The binder, a nanobody, covers a surface formed by a helix, a neighbouring strand and the loop between them. This surface belongs to late endosomal/lysosomal adaptor and MAPK and MTOR activator 5, from Neocallimastigaceae. All structures and binding effects described here are computed; none has been measured.

Target sequence, possibly one domain of the protein: MENQFENTIQKYSSMEDVKGILVTDNNGLCLGCKGTINSNKAAYVSSLVNRAQSISLDNSKPTISIETDNTNFLISSENEIMVALAKQKMNN

Starting nanobody: QVQLVESGGGVVQPGRSLRLSCAASGSTSSIYETGWYRQAPGKQRELVASIYISDGGINYADSVKGRFTISRDNSKNTMYLQMNSLKPEDTAVYYCYAGVILDKTSNFLRLRLYWGQGTQVTVSS

Here is the predicted structure of the unmutated complex.
Amino acid sequence: MENQFENTIQKYSSMEDVKGILVTDNNGLCLGCKGTINSNKAAYVSSLVNRAQSISLDNSKPTISIETDNTNFLISSENEIMVALAKQKMNN
Amino acid sequence: QVQLVESGGGVVQPGRSLRLSCAASGSTSSIYETGWYRQAPGKQRELVASIYISDGGINYADSVKGRFTISRDNSKNTMYLQMNSLKPEDTAVYYCYAGVILDKTSNFLRLRLYWGQGTQVTVSS
């Protein structure tokens, strides 16, 4: 469990264009963060995923992509754990 | 494809009120959340108030509860922030924002955040 969690963080933090990672539980508790995402975003991430589940077509927790001017966020969840990635937006 | 136009900022004395407006235009039917953030000099941008569109849920930062009220006029695609009992610590640039659903499938949700240009609120004697 602990090694698998750390391996997941390592894997995503090494991906090209990933500038930040946040891991949280359903209640908004930050389980870890790195790079450009601060732990103070954990509550927003958990709230967004929980709200998105209520509007999903099959009541599953969807993968969420959030586009902003400079950064794209990708949020996915499994087994009560949510991972948010901050990726630098490429203008090409 | 959403444009946000803010108005209502200004300079006021402590204890006074201001009402901010945010008019949305473009593809507004897909907005899932709208609200206000603020950023004071030297501080991070912080949430002030938000409305979740599907259930009308409203959230306020603790520092403004009881003093600020967020509301929406759906017929005008306009959101308001009534700011009462203003304090010097409320001094900031206030930004409205809208979260928009770009695409939705059974297990994927693509969202886009749009921001206004900001309006200055200054509370000083």
């Amino acid at each position: 469990m602990e090694n698998q969690f750390e391996n997941t963080i390592q894997k995503y933090s090494s991906m090209e264009d990933v500038k930040g990672i946040l891991v949280t539980d359903n209640n908004g508790l930050c389980l870890g963060c790195k790079g450009t995402i601060n732990s103070n975003k954990a509550a927003y991430v958990s709230s967004l995923v929980n709200r998105a589940q209520s509007i999903s077509l099959d009541n599953s927790k969807p993968t969420i992509s959030i586009e902003t001017d400079n950064t794209n966020f990708l949020i996915s969840s499994e087994n009560e754990i949510m991972v948010a990635l901050a990726k630098q937006k490429m203008n090409n | 494809q959403v444009q946000l136009v803010e108005s209502g900022g200004g300079v006021v004395q402590p204890g006074r009120s201001l009402r901010l407006s945010c008019a949305a235009s473009g593809s507004t039917s897909s907005i899932y959340e709208t609200g206000w953030y603020r950023q004071a000099p030297g501080k991070q941008r912080e949430l002030v108030a938000s409305i979740y569109i599907s259930d009308g849920g409203i959230n306020y930062a603790d520092s403004v509860k009881g003093r600020f009220t967020i509301s929406r006029d759906n017929s005008k695609n306009t959101m308001y922030l009534q700011m009462n009992s203003l304090k010097p610590e409320d001094t900031a640039v206030y930004y409205c924002y809208a979260g928009v659903i770009l695409d939705k499938t059974s297990n994927f949700l693509r969202l886009r955040l749009y921001w206004g240009q900001g309006t200055q609120v200054t509370v000083s004697s």

Numbering runs sequentially along each chain, without an antibody scheme. Every mutation is in the nanobody, and each variant is built from, and compared with, the best design so far.

Q: In CDR3, L102 grazes target E67, N107 makes a backbone hydrogen bond with target T63, and L113 rests against target I66 while pairing with the E67 backbone. What do L102V, N107Y and L113R do together?

A: They give a predicted loss and are dropped. No reliable pose emerges, so contacts cannot show which mutation is responsible.

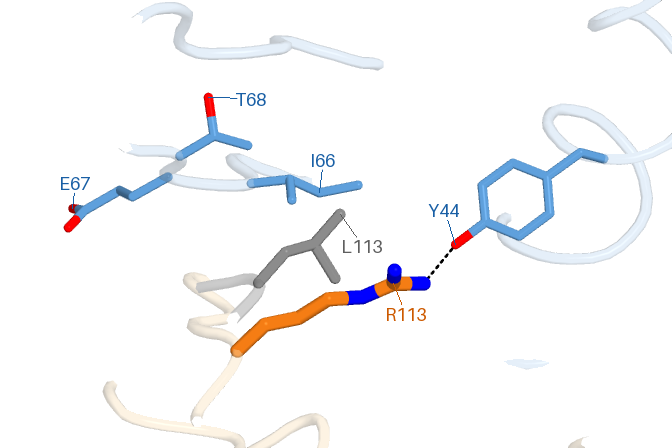
L113R beside target Y44, I66, E67 and T68, with the old side chain gray, the new one orange and target residues blue. These views use one predicted model apiece and draw its polar contacts as dashes; the text counts only contacts that most of the models share.

Q: S106 skims the target loop around D58. L111 touches target L48, I64 and I66 and shares backbone bonds with S65 and E67. R112 lies against target E67 and forms a salt bridge with D69, near the like-charged K89. How do S106H, L111N and R112S fare?

A: The combination is predicted to be very damaging, and the starting design stays. The variant cannot be placed confidently. Putting a polar amide among hydrophobic residues and removing a charge pair could both contribute.

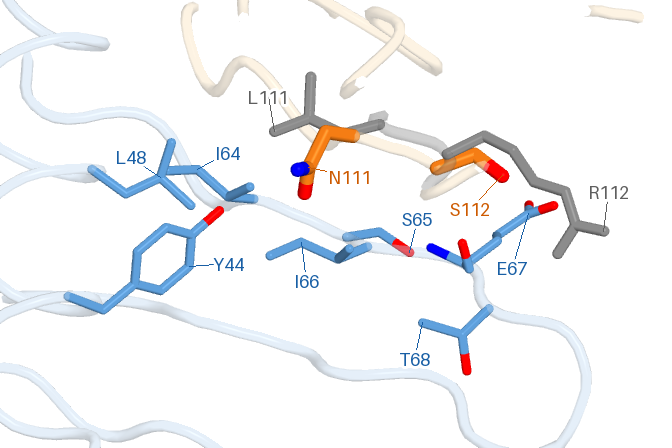
L111N and R112S overlaid on the earlier pose, near target L48, I64, I66 and E67.

Q: What if the same hydrophobic contact and salt-bridging residue are changed by L111Y and R112P instead?

A: A large loss is predicted, with no dependable pose. Proline lacks a backbone NH and tends to distort strands, while tyrosine may be too bulky, but their effects are not separated.

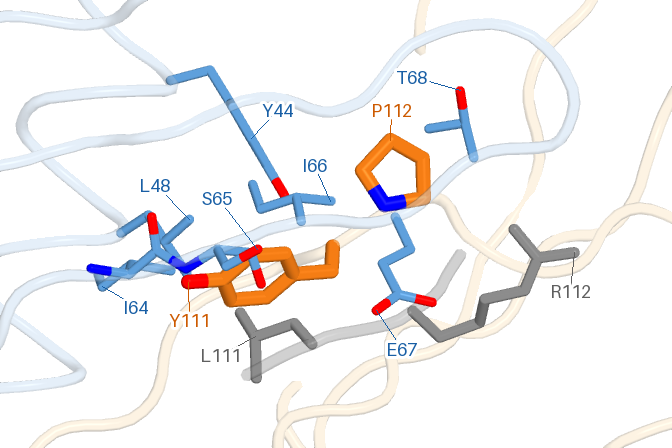
L111Y and R112P overlaid on the earlier pose, beside target L48 and I64 through T68.

Q: E33, in CDR1, brushes target Y44. N107 bonds to the target T63 backbone, and L109 contacts target P62 and I64 while pairing with the T63 and S65 backbones. What follows from E33N, N107D and L109I?

A: These are predicted to be strongly damaging. Without a trustworthy model of the complex, the cause remains open.

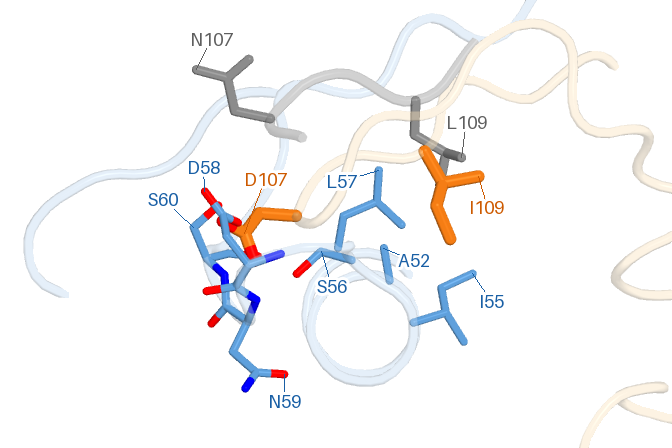
L109I and N107D overlaid on the earlier pose, near target A52, I55, D58 and S60.

Q: What does L109V do alone, shortening the side chain that meets target P62 and I64?

A: It brings a predicted loss, and the binding pose becomes uncertain. Valine is hydrophobic and comfortable in strands, so this position probably depends on leucine's reach and shape as well.

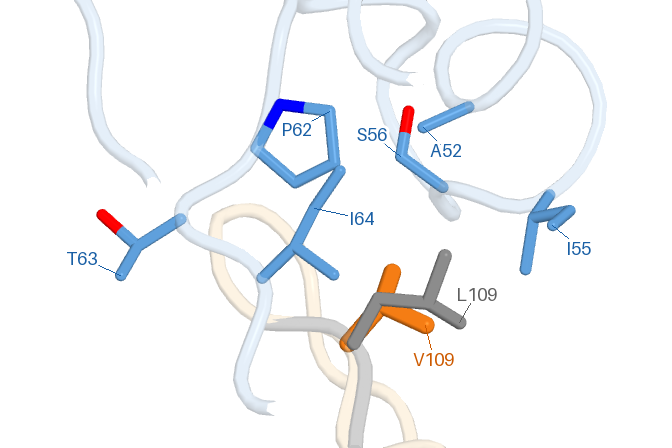
L109V among target A52, I55, P62 and I64.

Q: How does the variant with N107D and L109A behave, given that both original residues bond to the target T63 backbone?

A: The predicted loss is large, so the starting sequence remains the best design so far. New contacts cannot be assigned. Alanine plausibly leaves hydrophobic space unfilled, although the aspartate may share the blame.

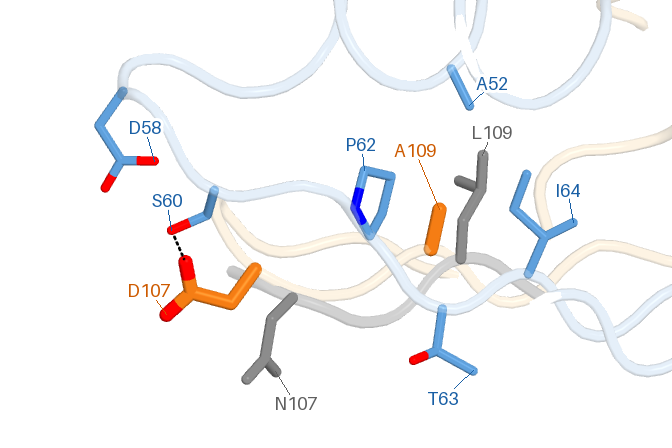
L109A and N107D near target A52, D58, P62, T63 and I64.

Q: Y32, in CDR1, leans on L48 of the target helix. What happens when Y32F removes its hydroxyl?

A: This is predicted to be advantageous and is carried forward. F32 touches target L48, R51, A52 and I55. Binder E33 now rests on target Y44, and binder Y52 gains a hydrogen bond to target S47 and contact with L48, which binder L111 gives up. A ring without a polar tip probably settles more easily onto this largely nonpolar helix face.

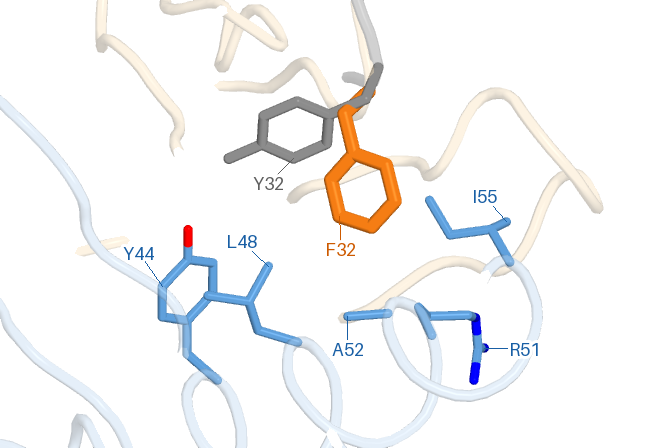
Y32F beside target Y44, L48, R51, A52 and I55.

Q: L109 and L111 both pair with the target strand's backbone, and L111 still touches target I64 and I66. What is the effect of L109S with L111R?

A: The pair is predicted to be severely damaging and is discarded. No convincing pose is found, but polar and charged side chains are likely poor replacements beside these hydrophobic residues.

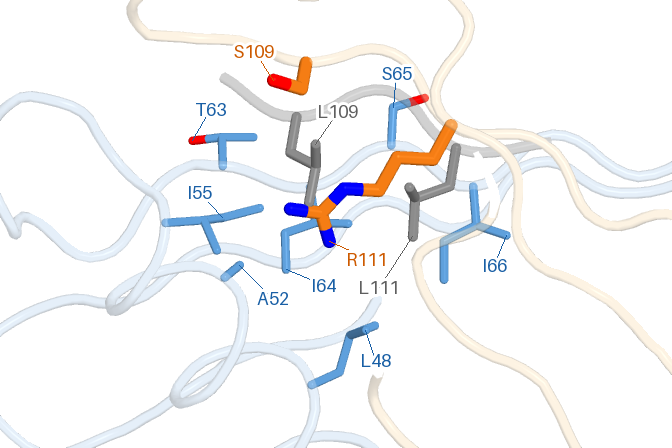
L111R and L109S overlaid on the earlier pose, near target L48, A52, I64 and I66.

Q: What about L109Q alone, a side chain of similar size at the position paired with target T63 and S65?

A: The result is a large predicted loss, without a reliable pose. Glutamine has the same backbone groups as leucine, which suggests that a nonpolar side chain matters here too.

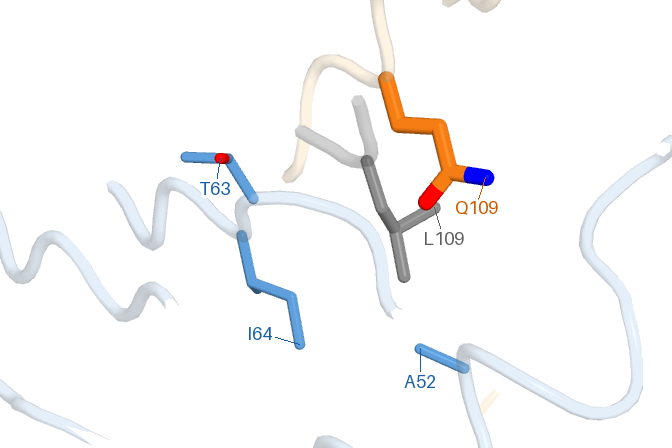
L109Q overlaid on the earlier pose, beside target A52, T63 and I64.

Q: Y52, in CDR2, contacts target S47, L48 and R51, hydrogen bonding to S47 and the L48 backbone. K104, in CDR3, only just reaches target I55. How do Y52W and K104L fare?

A: They yield a predicted gain, and both are kept. W52 spans target Y44, S47, L48 and R51, while L104 sits against target I55. Binder R112 shifts its salt bridge from target D69 to E67 and leaves K89, and binder L111 loses contact with target I64. Broader nonpolar coverage of the helix may explain the gain, though neither mutation is tested alone.

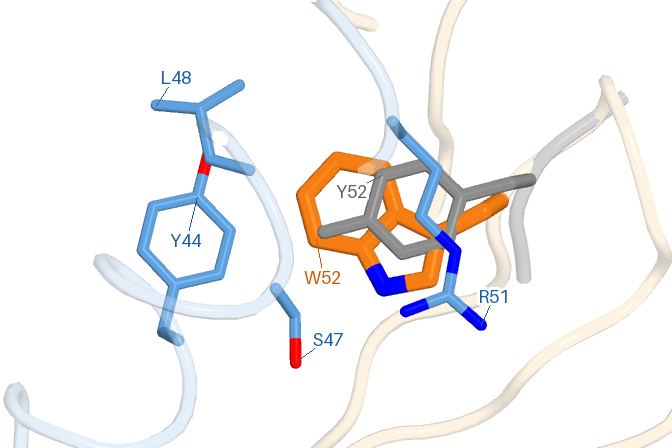
Y52W beside target Y44, S47, L48 and R51.

Q: N107 holds target T63 through a backbone hydrogen bond. What does removing its side chain with N107G do?

A: It is predicted to be tolerated, with essentially no change, and N107 is retained. Glycine keeps the backbone bond, suggesting that the side chain adds little. Binder S106 trades a bond with target S60 for one with D58, and binder R112 again approaches target D69 and K89.

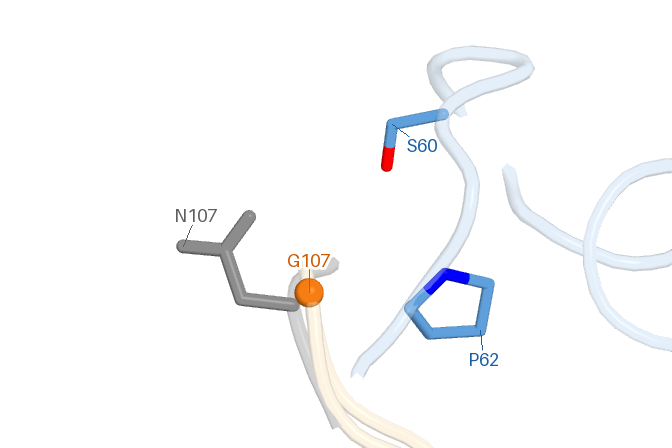
N107G near target S60 and P62.

Q: L113 now touches target I66 and T68 and pairs with the E67 backbone. What comes of L113S?

A: A large predicted loss rules it out. The pose is unresolved, but small, polar serine presumably cannot cover this end of the strand as leucine does.

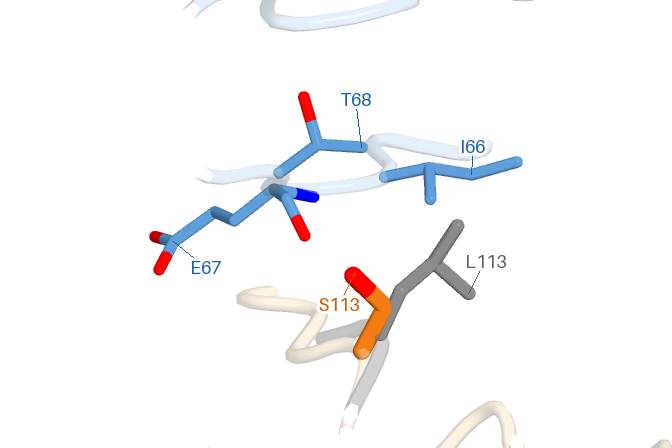
L113S overlaid on the earlier pose, beside target I66, E67 and T68.

Q: In the best design so far, L109 contacts target A52 and I64. What does the larger ring of L109F bring?

A: It is predicted to be damaging, so leucine stays. F109 keeps those contacts and the backbone bonds and adds target I55 and P62, while binder R112 moves near target D69 and K89. The contacts do not explain the loss; the ring may simply fit less comfortably.

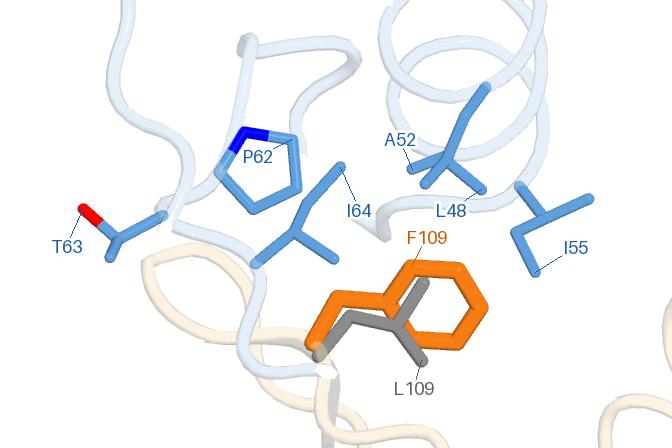
L109F among target A52, I55, P62 and I64.

Q: W52 lies across target Y44, S47, L48 and R51. How does W52R perform?

A: The predicted loss is large, and no pose is secure. Arginine gives up the broad aromatic face and may be repelled by target R51.

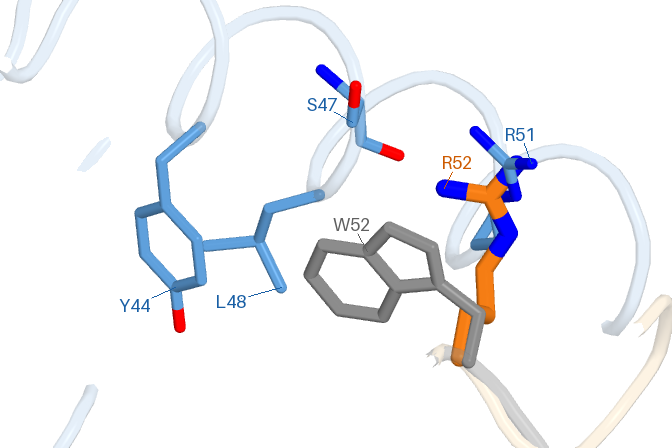
W52R overlaid on the earlier pose, near target Y44, S47, L48 and R51.

Q: What does the opposite charge, W52D, do on that same helix patch?

A: It too is predicted to be very damaging, again without a dependable pose. Since both charges fare badly, aromatic packing probably matters more here than a possible salt bridge to target R51.

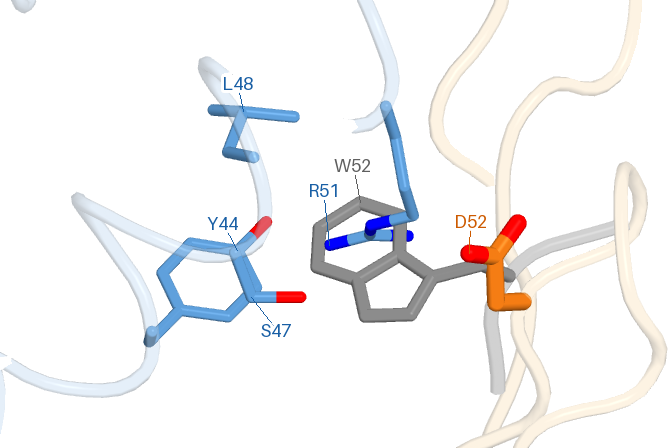
W52D near target Y44, S47, L48 and R51.

Q: D55, in CDR2, forms a salt bridge with target R51. In CDR3, Y97 grazes target Y44 and F108 rests on target T63 and S65. What results from D55E, Y97H and F108H?

A: Together they cause a large predicted loss and are set aside. H108 gains hydrogen bonds to target T63 and S65, and H97 still grazes target Y44. However, E55 lacks the salt bridge, binder F32 loses target R51 and I55, and binder E33 loses its hydrogen bond to target Y44. A poorer fit on the helix may outweigh the new strand contacts, but no single mutation can be blamed.

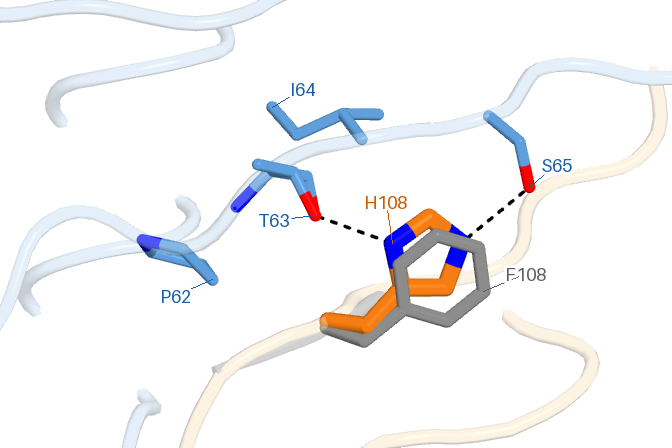
F108H beside target P62, T63, I64 and S65.

Q: I53 in CDR2 and G99 in CDR3 have no persistent target contact, while L111 touches target I66 and pairs with the S65 and E67 backbones. What do I53M, G99L and L111M do?

A: The combination is predicted to be advantageous, and all three are kept. L99 reaches target I66, M111 preserves the leucine's contacts, and M53 still makes no lasting contact. Binder L109 gains target P62, while binder L113 loses target I66. The new packing by L99 may help, although the credit cannot be divided.

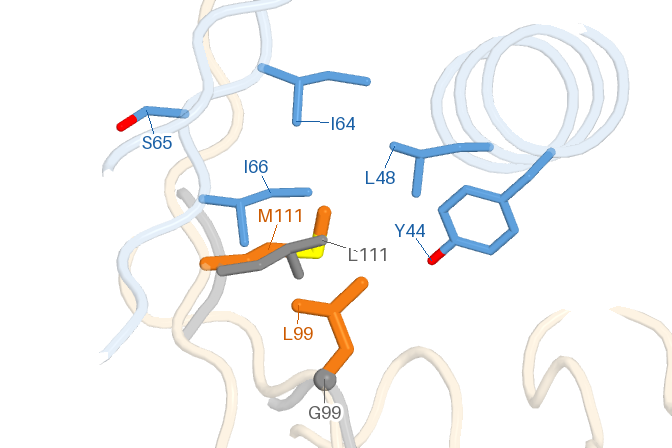
L111M and G99L near target Y44, L48, I64, S65 and I66.

The best design overall carries Y32F, Y52W, I53M, G99L, K104L and L111M. It shows a large predicted gain over the start and has a confidently modelled interface.

Final nanobody: QVQLVESGGGVVQPGRSLRLSCAASGSTSSIFETGWYRQAPGKQRELVASIWMSDGGINYADSVKGRFTISRDNSKNTMYLQMNSLKPEDTAVYYCYALVILDLTSNFLRMRLYWGQGTQVTVSS

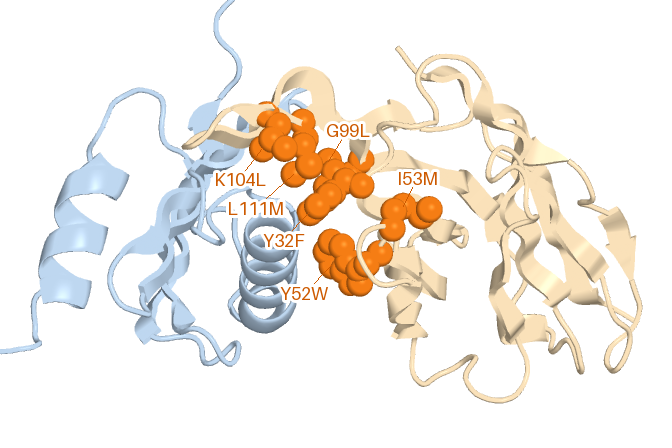
The whole final complex, with the target pale blue, the binder pale orange and side chains that differ from the start as orange spheres.

The predictions favor a binder that engages both strand and helix. Along the strand, binder positions 107, 109, 111 and 113 make backbone bonds with target T63, S65 and E67. Position 107 can do without a side chain, whereas 109 prefers leucine to smaller, larger or polar alternatives. The favored designs have leucine or methionine at 111 and leucine at 113, and the best adds L99 against target I66.

On the helix, the predictions favor binder F32 and a large aromatic at binder position 52, covering the surface around target L48 and R51. Salt bridges from binder D55 to target R51 and from binder R110 to target E67 accompany this packing. The changes to avoid are charges at binder position 52, polar side chains at 109 and 113 and, on the evidence of combined mutations only, polar residues at 111 or proline within the paired strand.